The target is a DUF3224 domain-containing protein from Actinomycetes, and the sequence here may cover just one domain of it. The binding site runs across a set of beta strands, where exposed hydrophobic side chains sit among polar and charged ones.

Target sequence: MTEIANSAWETFSWEESHYLEPVDGPPLIRADVKRVFHGDVEGTGEAVLLCCRPDEKSAGYVSTEHIVATLAGRSGTFVVQHGASMGDDRPQTLGFVVPNSGTGGLTGLTGTCAFGHDEEGKAYFRLEYQLP

The starting design is a helical minibinder of 64 residues: SEERERIERESEEFIDDFVEENPDGVNVVELVRAAKKRFGDEGFKIWFDVLRRMYAKLPFKKAN

Structure prediction before any mutation:
Amino acid sequence: MTEIANSAWETFSWEESHYLEPVDGPPLIRADVKRVFHGDVEGTGEAVLLCCRPDEKSAGYVSTEHIVATLAGRSGTFVVQHGASMGDDRPQTLGFVVPNSGTGGLTGLTGTCAFGHDEEGKAYFRLEYQLP
Amino acid sequence: SEERERIERESEEFIDDFVEENPDGVNVVELVRAAKKRFGDEGFKIWFDVLRRMYAKLPFKKAN
């Protein structure tokens, strides 16, 4: 049975570096991110984002994020991979729990996810999941 | 290093004290904000690592 977890998130550390400076085109960026989740997922995340921001209106990223949290009264860890693009008429998103990444009380966790901002600009993390 | 080890010990104590002061569960946002204030930018990074290793001790509160 698929369950839905809705959480807010807040970033507490964002450290960027350029891992490639092409002769032509924008730099490629690594961000080391620490964040907190509050709501149905209650805990912390640590991520590496790989980003590209060609201009003020265009960007894309992918992330691997390790989450330590309580979900549905069960404590453990899991990994999500997620990403998005913006800046043209074909925005892309992706998000999923990495298979078999769950530990402790979250062993066997599967699902899909989305990071975004609601109509009021509030950061949300939505997880559609199954727990055995 | 000696400095990292000291901050790790203080981090464990800070977390334990916070959990003791919140017997109904820990609000993770309140805890993290308090730690950022207590340890500053560099100490917070170490504290955050300590918190994540201690996760089994922390019955995080959900919103009522």
């Amino acid at each position: 049975m698929t369950e839905i977890a809705n959480s807010a998130w807040e970033t507490f550390s964002w450290e960027e570096s350029h891992y490639l400076e092409p002769v032509d085109g924008p730099p490629l960026i690594r961000a080391d991110v620490k964040r907190v989740f509050h709501g149905d997922v209650e805990g912390t995340g640590e991520a590496v984002l790989l980003c590209c921001r060609p201009d003020e209106k265009s960007a894309g990223y992918v992330s691997t994020e390790h989450i330590v949290a309580t979900l549905a009264g069960r404590s453990g860890t899991f990994v999500v991979q997620h990403g998005a693009s913006m800046g043209d008429d074909r925005p892309q998103t992706l998000g999923f729990v990495v298979p078999n990444s769950g530990t402790g009380g979250l062993t066997g966790l599967t699902g899909t996810c989305a990071f975004g901002h609601d109509e009021e600009g509030k950061a949300y993390f939505r997880l559609e999941y199954q727990l055995p | 290093s000696e400095e990292r080890e000291r901050i790790e010990r203080e981090s464990e104590e800070f977390i334990d004290d916070f959990v003791e002061e919140n017997p109904d569960g820990v609000n993770v946002v309140e805890l993290v904000r308090a730690a950022k204030k207590r340890f500053g930018d560099e100490g917070f990074k170490i504290w955050f690592d300590v918190l994540r290793r201690m996760y089994a001790k922390l019955p995080f509160k959900k919103a009522n």

Its second and third helices face the site, along with the loop at its C-terminal end. All structures and binding changes here come from a computer prediction of each interface, and none is measured. Each mutant is built from, and compared with, the best design so far, called the reference.

Binder F60, in the terminal loop, rests against target E42 and G43. Does F60Y compromise recognition of the target?

Result: No, predicted recognition improves, and this mutant becomes the reference. Y60 holds no steady target contact, while binder K57 reaches target S75 and binder Y55 leaves target V68 and G76. Binder D49 also loses its close approach to the like-charged target E46, so the benefit may be indirect.

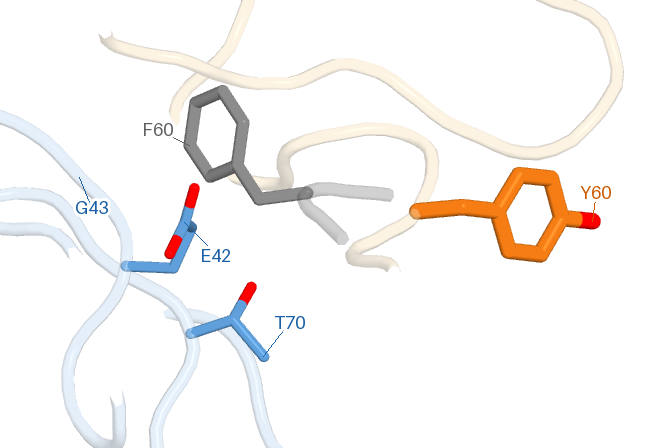
F60Y with target E42, G43 and T70, showing the old side chain in gray, the new one in orange and target residues in blue. These views use one predicted model apiece and draw its polar contacts as dashes; the text goes by what most predictions agree on, which may be fewer bonds.

Binder W47 and M54 in helix 3, and A63 in the loop, have no lasting contact with the target. In what direction, if any, would W47F, M54D and A63V together move binding?

Result: Upward, in the prediction, and all three carry forward. None of the new side chains settles against the target, and binder D49 is back near target E46. The contacts don't explain the gain, and no single mutation can take the credit.

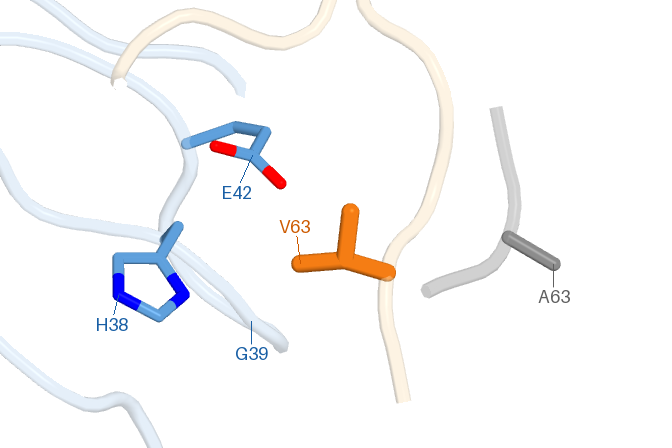
A63V with target H38, G39 and E42.

Binder F44, in helix 3, lies against target F12. After F44I, how well does this binder bind?

Result: Far less well than before, the model predicts. I44 loses the contact and the binder shifts position. A short, branched side chain probably cannot replace the meeting of two aromatic rings.

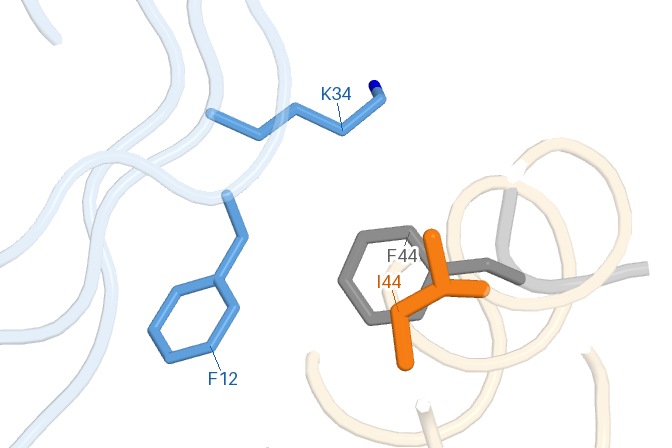
F44I with target F12 and K34.

Binder R52, in helix 3, hydrogen bonds to the backbones and side chains of target T44 and H66, forms a salt bridge with target E46 and leans on target V68. How does the R52F mutant bind compared with the reference?

Result: It is predicted to bind much more weakly, and the model cannot place it reliably. Phenylalanine has neither a charge nor side-chain hydrogen bond donors, so it presumably cannot sustain that polar network.

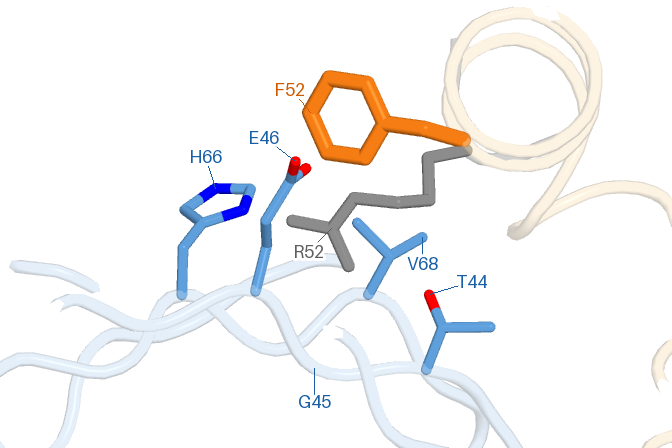
R52F laid onto the reference pose, with target T44, G45, E46, H66 and V68.

In helix 2, binder R33 pairs with target E10 and touches target F12, whose backbone takes a hydrogen bond from binder K36. Would a mutant combining R33N and K36Y with R52K, in the helix 3 polar network, improve our hit?

Result: No, it is a large predicted setback, with no dependable binding position. Several polar links are probably disrupted at once, but their shares of the loss cannot be separated.

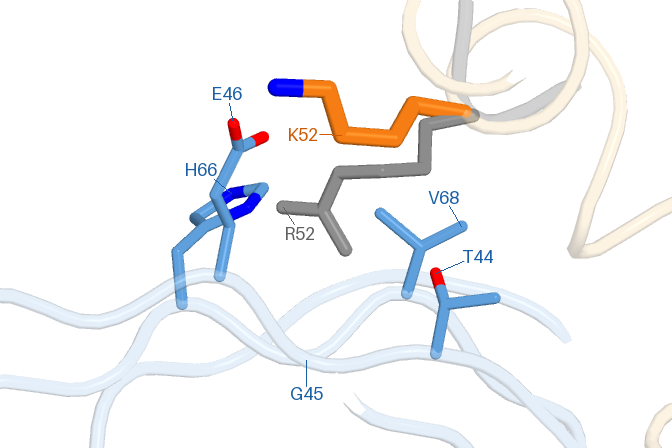
R52K laid onto the reference pose, with target T44, G45, E46, H66 and V68.

In the current reference, binder Y60 does touch target E42. Does reverting it with Y60F cost us anything in binding?

Result: Yes, some predicted binding is lost. F60 still meets target E42, binder Y55 gains target V68 and A69, and binder V63 gains target G39. The preference for tyrosine thus holds in a second background, although these contacts don't reveal why its hydroxyl helps.

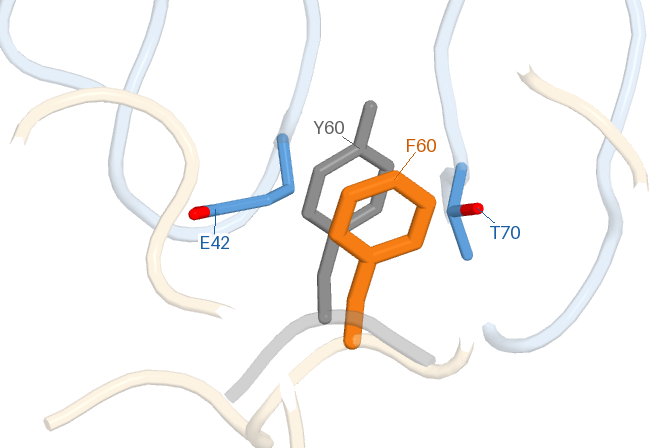
Y60F with target E42 and T70.

F44Y adds a hydroxyl to the binder ring that sits against target F12. Does it compromise recognition?

Result: Yes, predicted recognition suffers badly. Y44 still touches target F12, so the contacts alone offer no explanation. One possibility is that the hydroxyl is crowded, or shielded from water without a hydrogen bond partner.

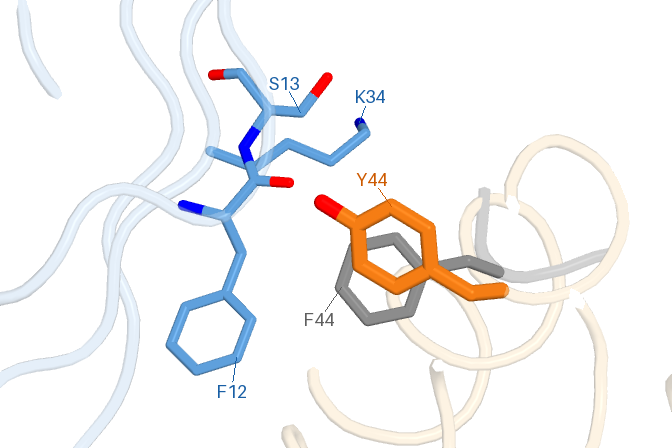
F44Y with target F12, S13 and K34.

F44L gives the binder a hydrophobic but nonaromatic side chain opposite target F12. Which way, if any, would it move binding?

Result: Sharply downward, by the model's estimate. L44 reaches target F12, but binder K36 loses its hydrogen bond to that residue's backbone. Taken with isoleucine and tyrosine, this suggests that the position needs both the flat shape and the nonpolar edge of phenylalanine.

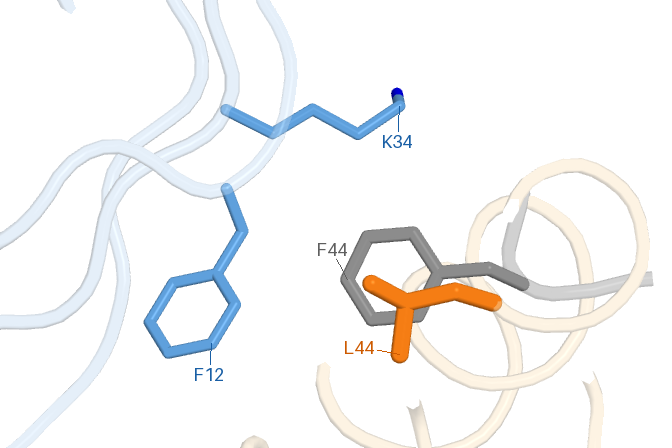
F44L with target F12 and K34.

Binder V29, in helix 2, nestles against target V36 and H38. After V29D, how well does the binder bind?

Result: It is expected to bind less well. D29 keeps target H38 but loses V36 and sits near target E10. Charge repulsion and lost hydrophobic contact probably outweigh a new contact between binder Y60 and target G43.

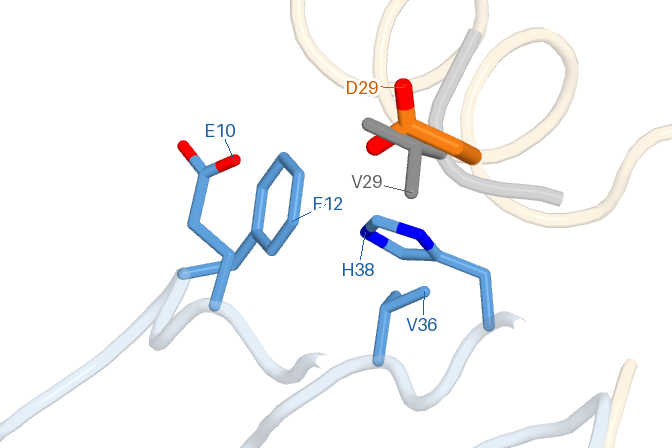
V29D with target E10, F12, V36 and H38.

One helical turn along, binder V32 touches target F12 and V36. How does the V32F mutant compare with the reference?

Result: Its computed binding is much weaker. F32 keeps both partners and adds target T44, while binder K45 and F48 gain packing against target E15 and E46, respectively. However, binder R52 loses its packing against target E46. The larger ring may disturb the neighboring fit, a reminder that more contact need not mean a better interface.

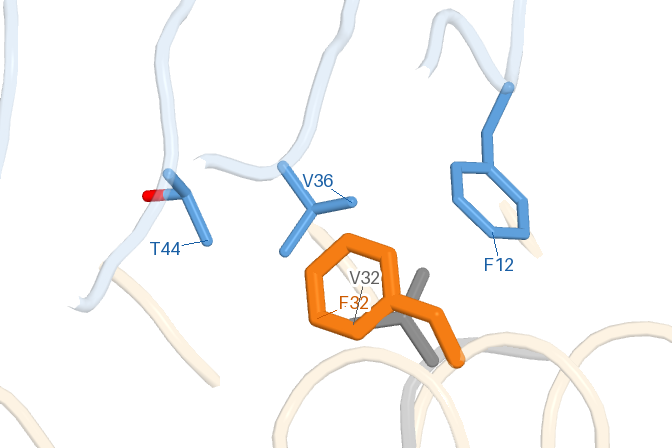
V32F with target F12, V36 and T44.

Binder F48, in helix 3, covers target K34 and T44. Binder K36 bonds to the target F12 backbone, and binder R52 to target T44, E46 and H66. Would switching to a mutant with K36I, F48I and R52K improve our hit?

Result: No, the prediction is a major setback, and no convincing complex emerges. Lysine keeps arginine's charge but lacks its broad array of hydrogen bond donors. That may contribute, as may either isoleucine.

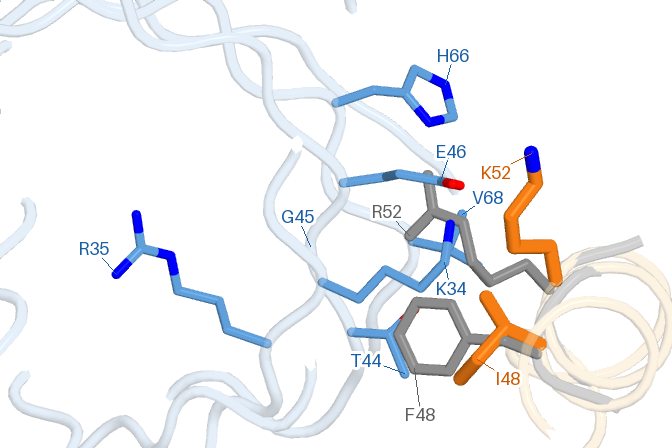
R52K and F48I laid onto the reference pose, with target residues including K34, T44, E46 and H66.

Binder V32 contacts target F12 and V36. In the binder's loop, A56 grazes target V68, T70 and S75, and Y60 meets target E42. Do V32W, A56V and Y60H together cost us any binding?

Result: Yes, predicted binding falls steeply, and the binder's placement becomes uncertain. Crowding by tryptophan would fit the V32F result, though this mutant does not isolate it.

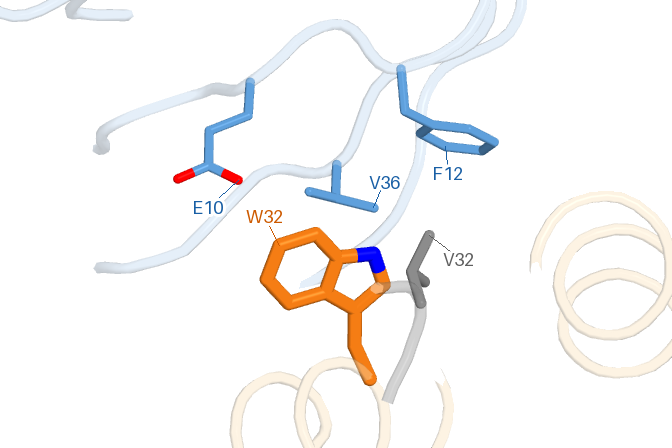
V32W with target E10, F12 and V36.

R52L puts a hydrophobic side chain where the binder's arginine bonds to target T44, E46 and H66 and touches V68. Does it compromise recognition?

Result: Yes, modelled recognition is severely compromised, with no trustworthy bound arrangement. Leucine might suit target V68, but like phenylalanine it offers nothing to the polar partners, which likely accounts for the loss.

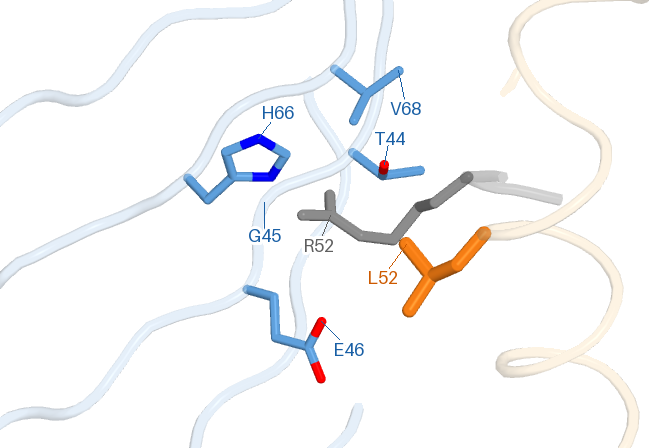
R52L with target T44, G45, E46, H66 and V68.

Y60Q replaces the binder ring beside target E42 with a flexible amide. In what direction, if any, would it move binding?

Result: Downward, according to the prediction. Q60 touches target T70 instead. Binder Y55 bonds to the target E42 backbone and meets target G43 and V68, while binder R52 loses packing against target E46. The loop seems to rearrange without making up for the tyrosine.

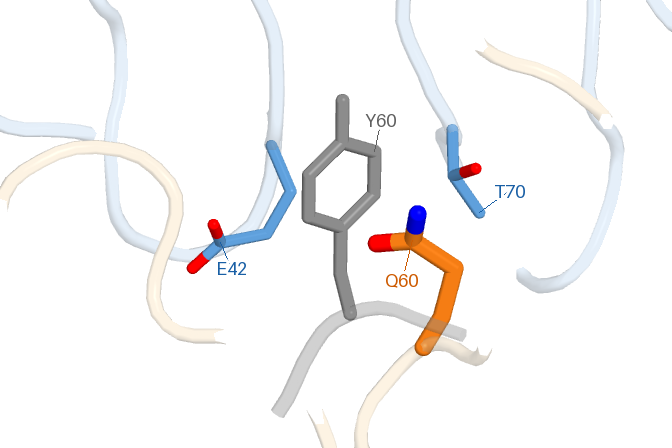
Y60Q with target E42 and T70.

Binder V26, in the loop before helix 2, and L31, within that helix, make no steady target contact, whereas binder K36 bonds to the target F12 backbone. After V26I, L31F and K36R, how well does the binder bind?

Result: Much less well, the model suggests. R36 only brushes target F12, and binder R52 loses touch with target V68. The missing hydrogen bond may matter, but I26 and F31, though still off the target, could also alter the binder's own packing.

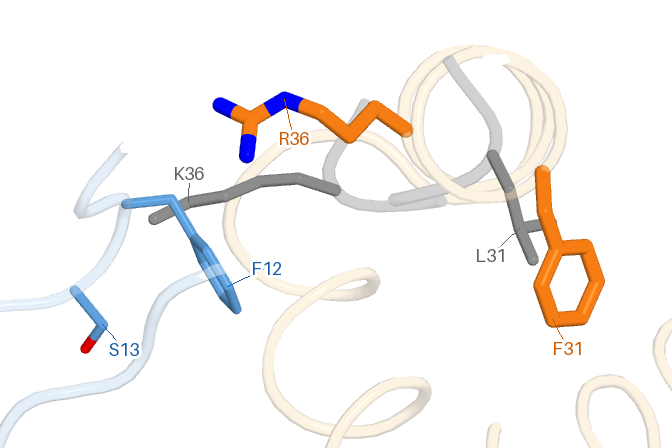
K36R and L31F with target F12 and S13.

Binder E12 sits in helix 1, away from the interface. How does the charge-reversed E12K mutant bind compared with the reference?

Result: It is predicted to bind more tightly and becomes the new reference. K12 stays clear of the target, but binder R52 gains contact with target G45, and binder Y60 adds target G43 and a backbone hydrogen bond to target T70. Reducing the binder's negative charge may suit a site with several acidic residues, or the mutation may subtly adjust the fold.

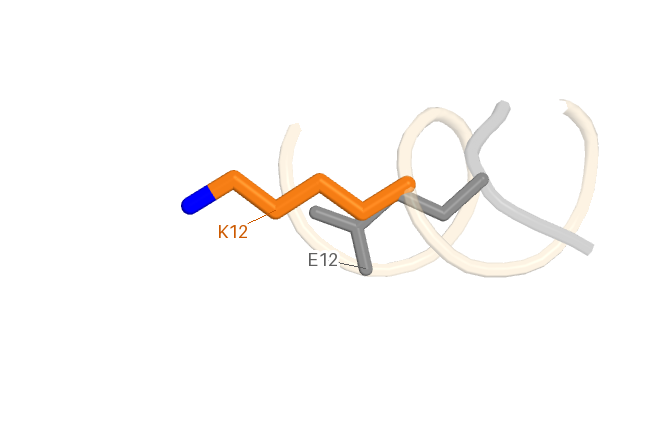
E12K, with no target residue close enough to be drawn.

Binder V28, in helix 2, touches target V36, E42 and G43. Binder R52 holds its network around target T44, and binder Y60 meets target E42, G43 and T70. Would adopting V28L, R52N and Y60F improve our hit?

Result: No, a large setback is predicted. L28 loses target E42, N52 keeps only a hydrogen bond to target T44 and contact with V68, and F60 has no steady partner. Binder K62 loses packing on target D40, and binder V63 its backbone bond to target E42. The damage may well have several sources.

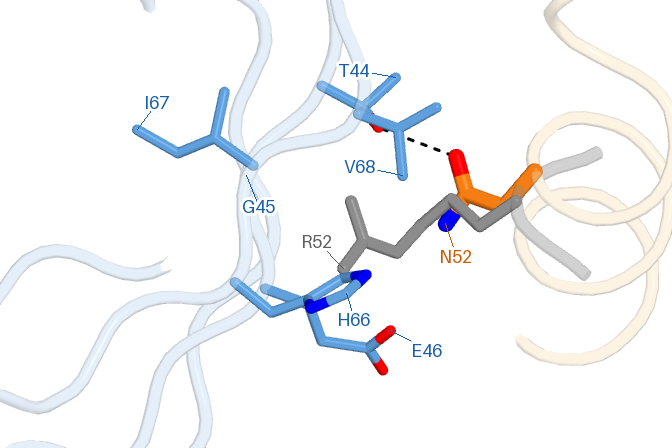
R52N with target T44, G45, E46, H66, I67 and V68.

Among the binder's aromatics, F44 meets target F12, F48 meets target K34 and T44, and Y60 meets target E42, G43 and T70. Do F44Y, F48I and Y60P cost us anything?

Result: Yes, much of the predicted binding is lost, and the model finds no reliable way to seat the binder. F44Y is already very costly alone, so the effects of the other two mutations remain unresolved.

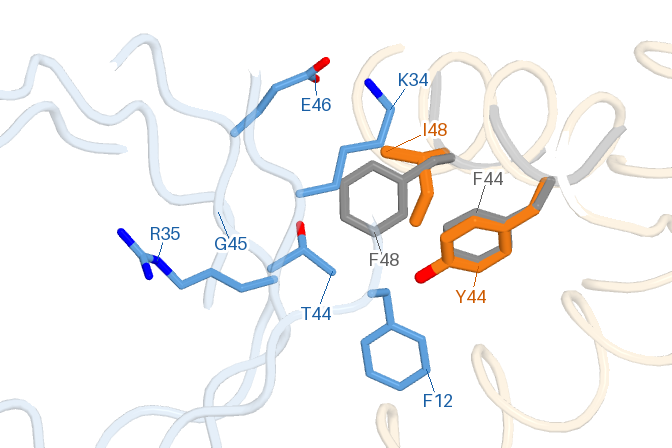
F48I and F44Y laid onto the reference pose, with target residues including F12, K34 and T44.

R52A trims to a methyl group the binder side chain that spans target T44, G45, E46, H66 and V68. Does it compromise recognition?

Result: Yes, predicted recognition drops sharply. A52 only skims target V68, binder F48 gains target G45, and the binder's own E42 comes near the like-charged target E15. Since small and bulky replacements both fare poorly, the likeliest cause is the loss of arginine's polar bonds.

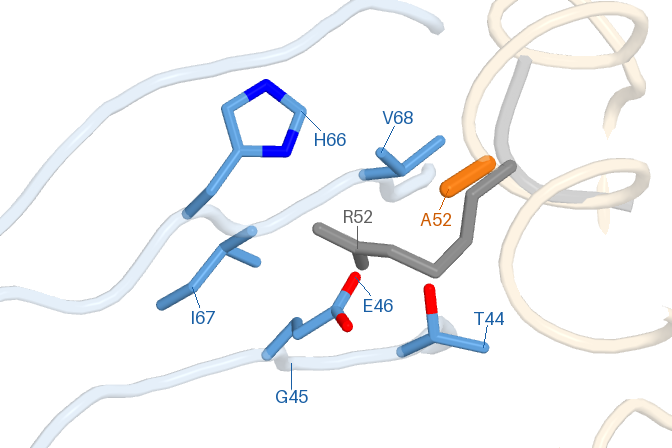
R52A with target T44, G45, E46, H66, I67 and V68.

The best design overall is the E12K mutant, which also carries W47F, M54D, F60Y and A63V. Its predicted binding is far better than that of the starting design, and its interface is modelled with confidence.

Final sequence: SEERERIERESKEFIDDFVEENPDGVNVVELVRAAKKRFGDEGFKIFFDVLRRDYAKLPYKKVN

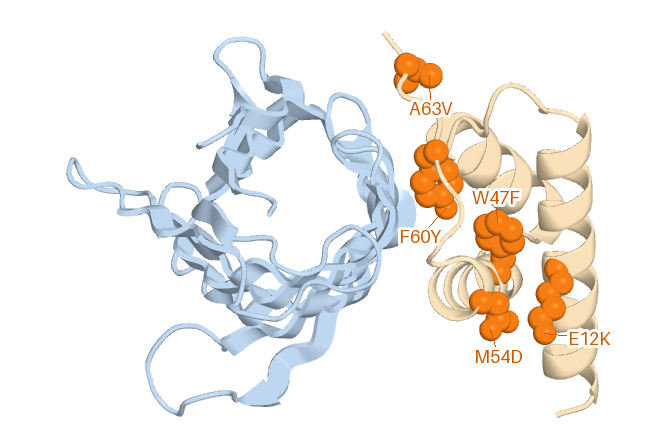
The final complex, with the target in pale blue, the binder in pale orange and side chains that differ from the start as orange spheres.

For this target, the predictions favor a binder with two anchors on helix 3. One is arginine at position 52, long and polar enough to bond with target T44, E46 and H66 together. The other is phenylalanine at position 44, set against target F12. On helix 2, they favor compact hydrophobic side chains, with valines at 29 and 32 covering target F12, V36 and H38. In the terminal loop, tyrosine at 60 does better than phenylalanine or glutamine.

The best model also has supporting contacts that are not tested one at a time. Binder V28 and F48 supply packing, binder K36 and the V63 backbone supply hydrogen bonds, and binder R33, K45 and K62 form salt bridges with target E10, E15 and D40, respectively.

The predictions argue against replacing either anchor, even with something as close as tyrosine for phenylalanine. They also disfavor a bulky ring at binder position 32 and an acid at position 29, near target E10. They favor keeping the central contacts intact and looking for gains in the terminal loop and at positions that do not touch the target.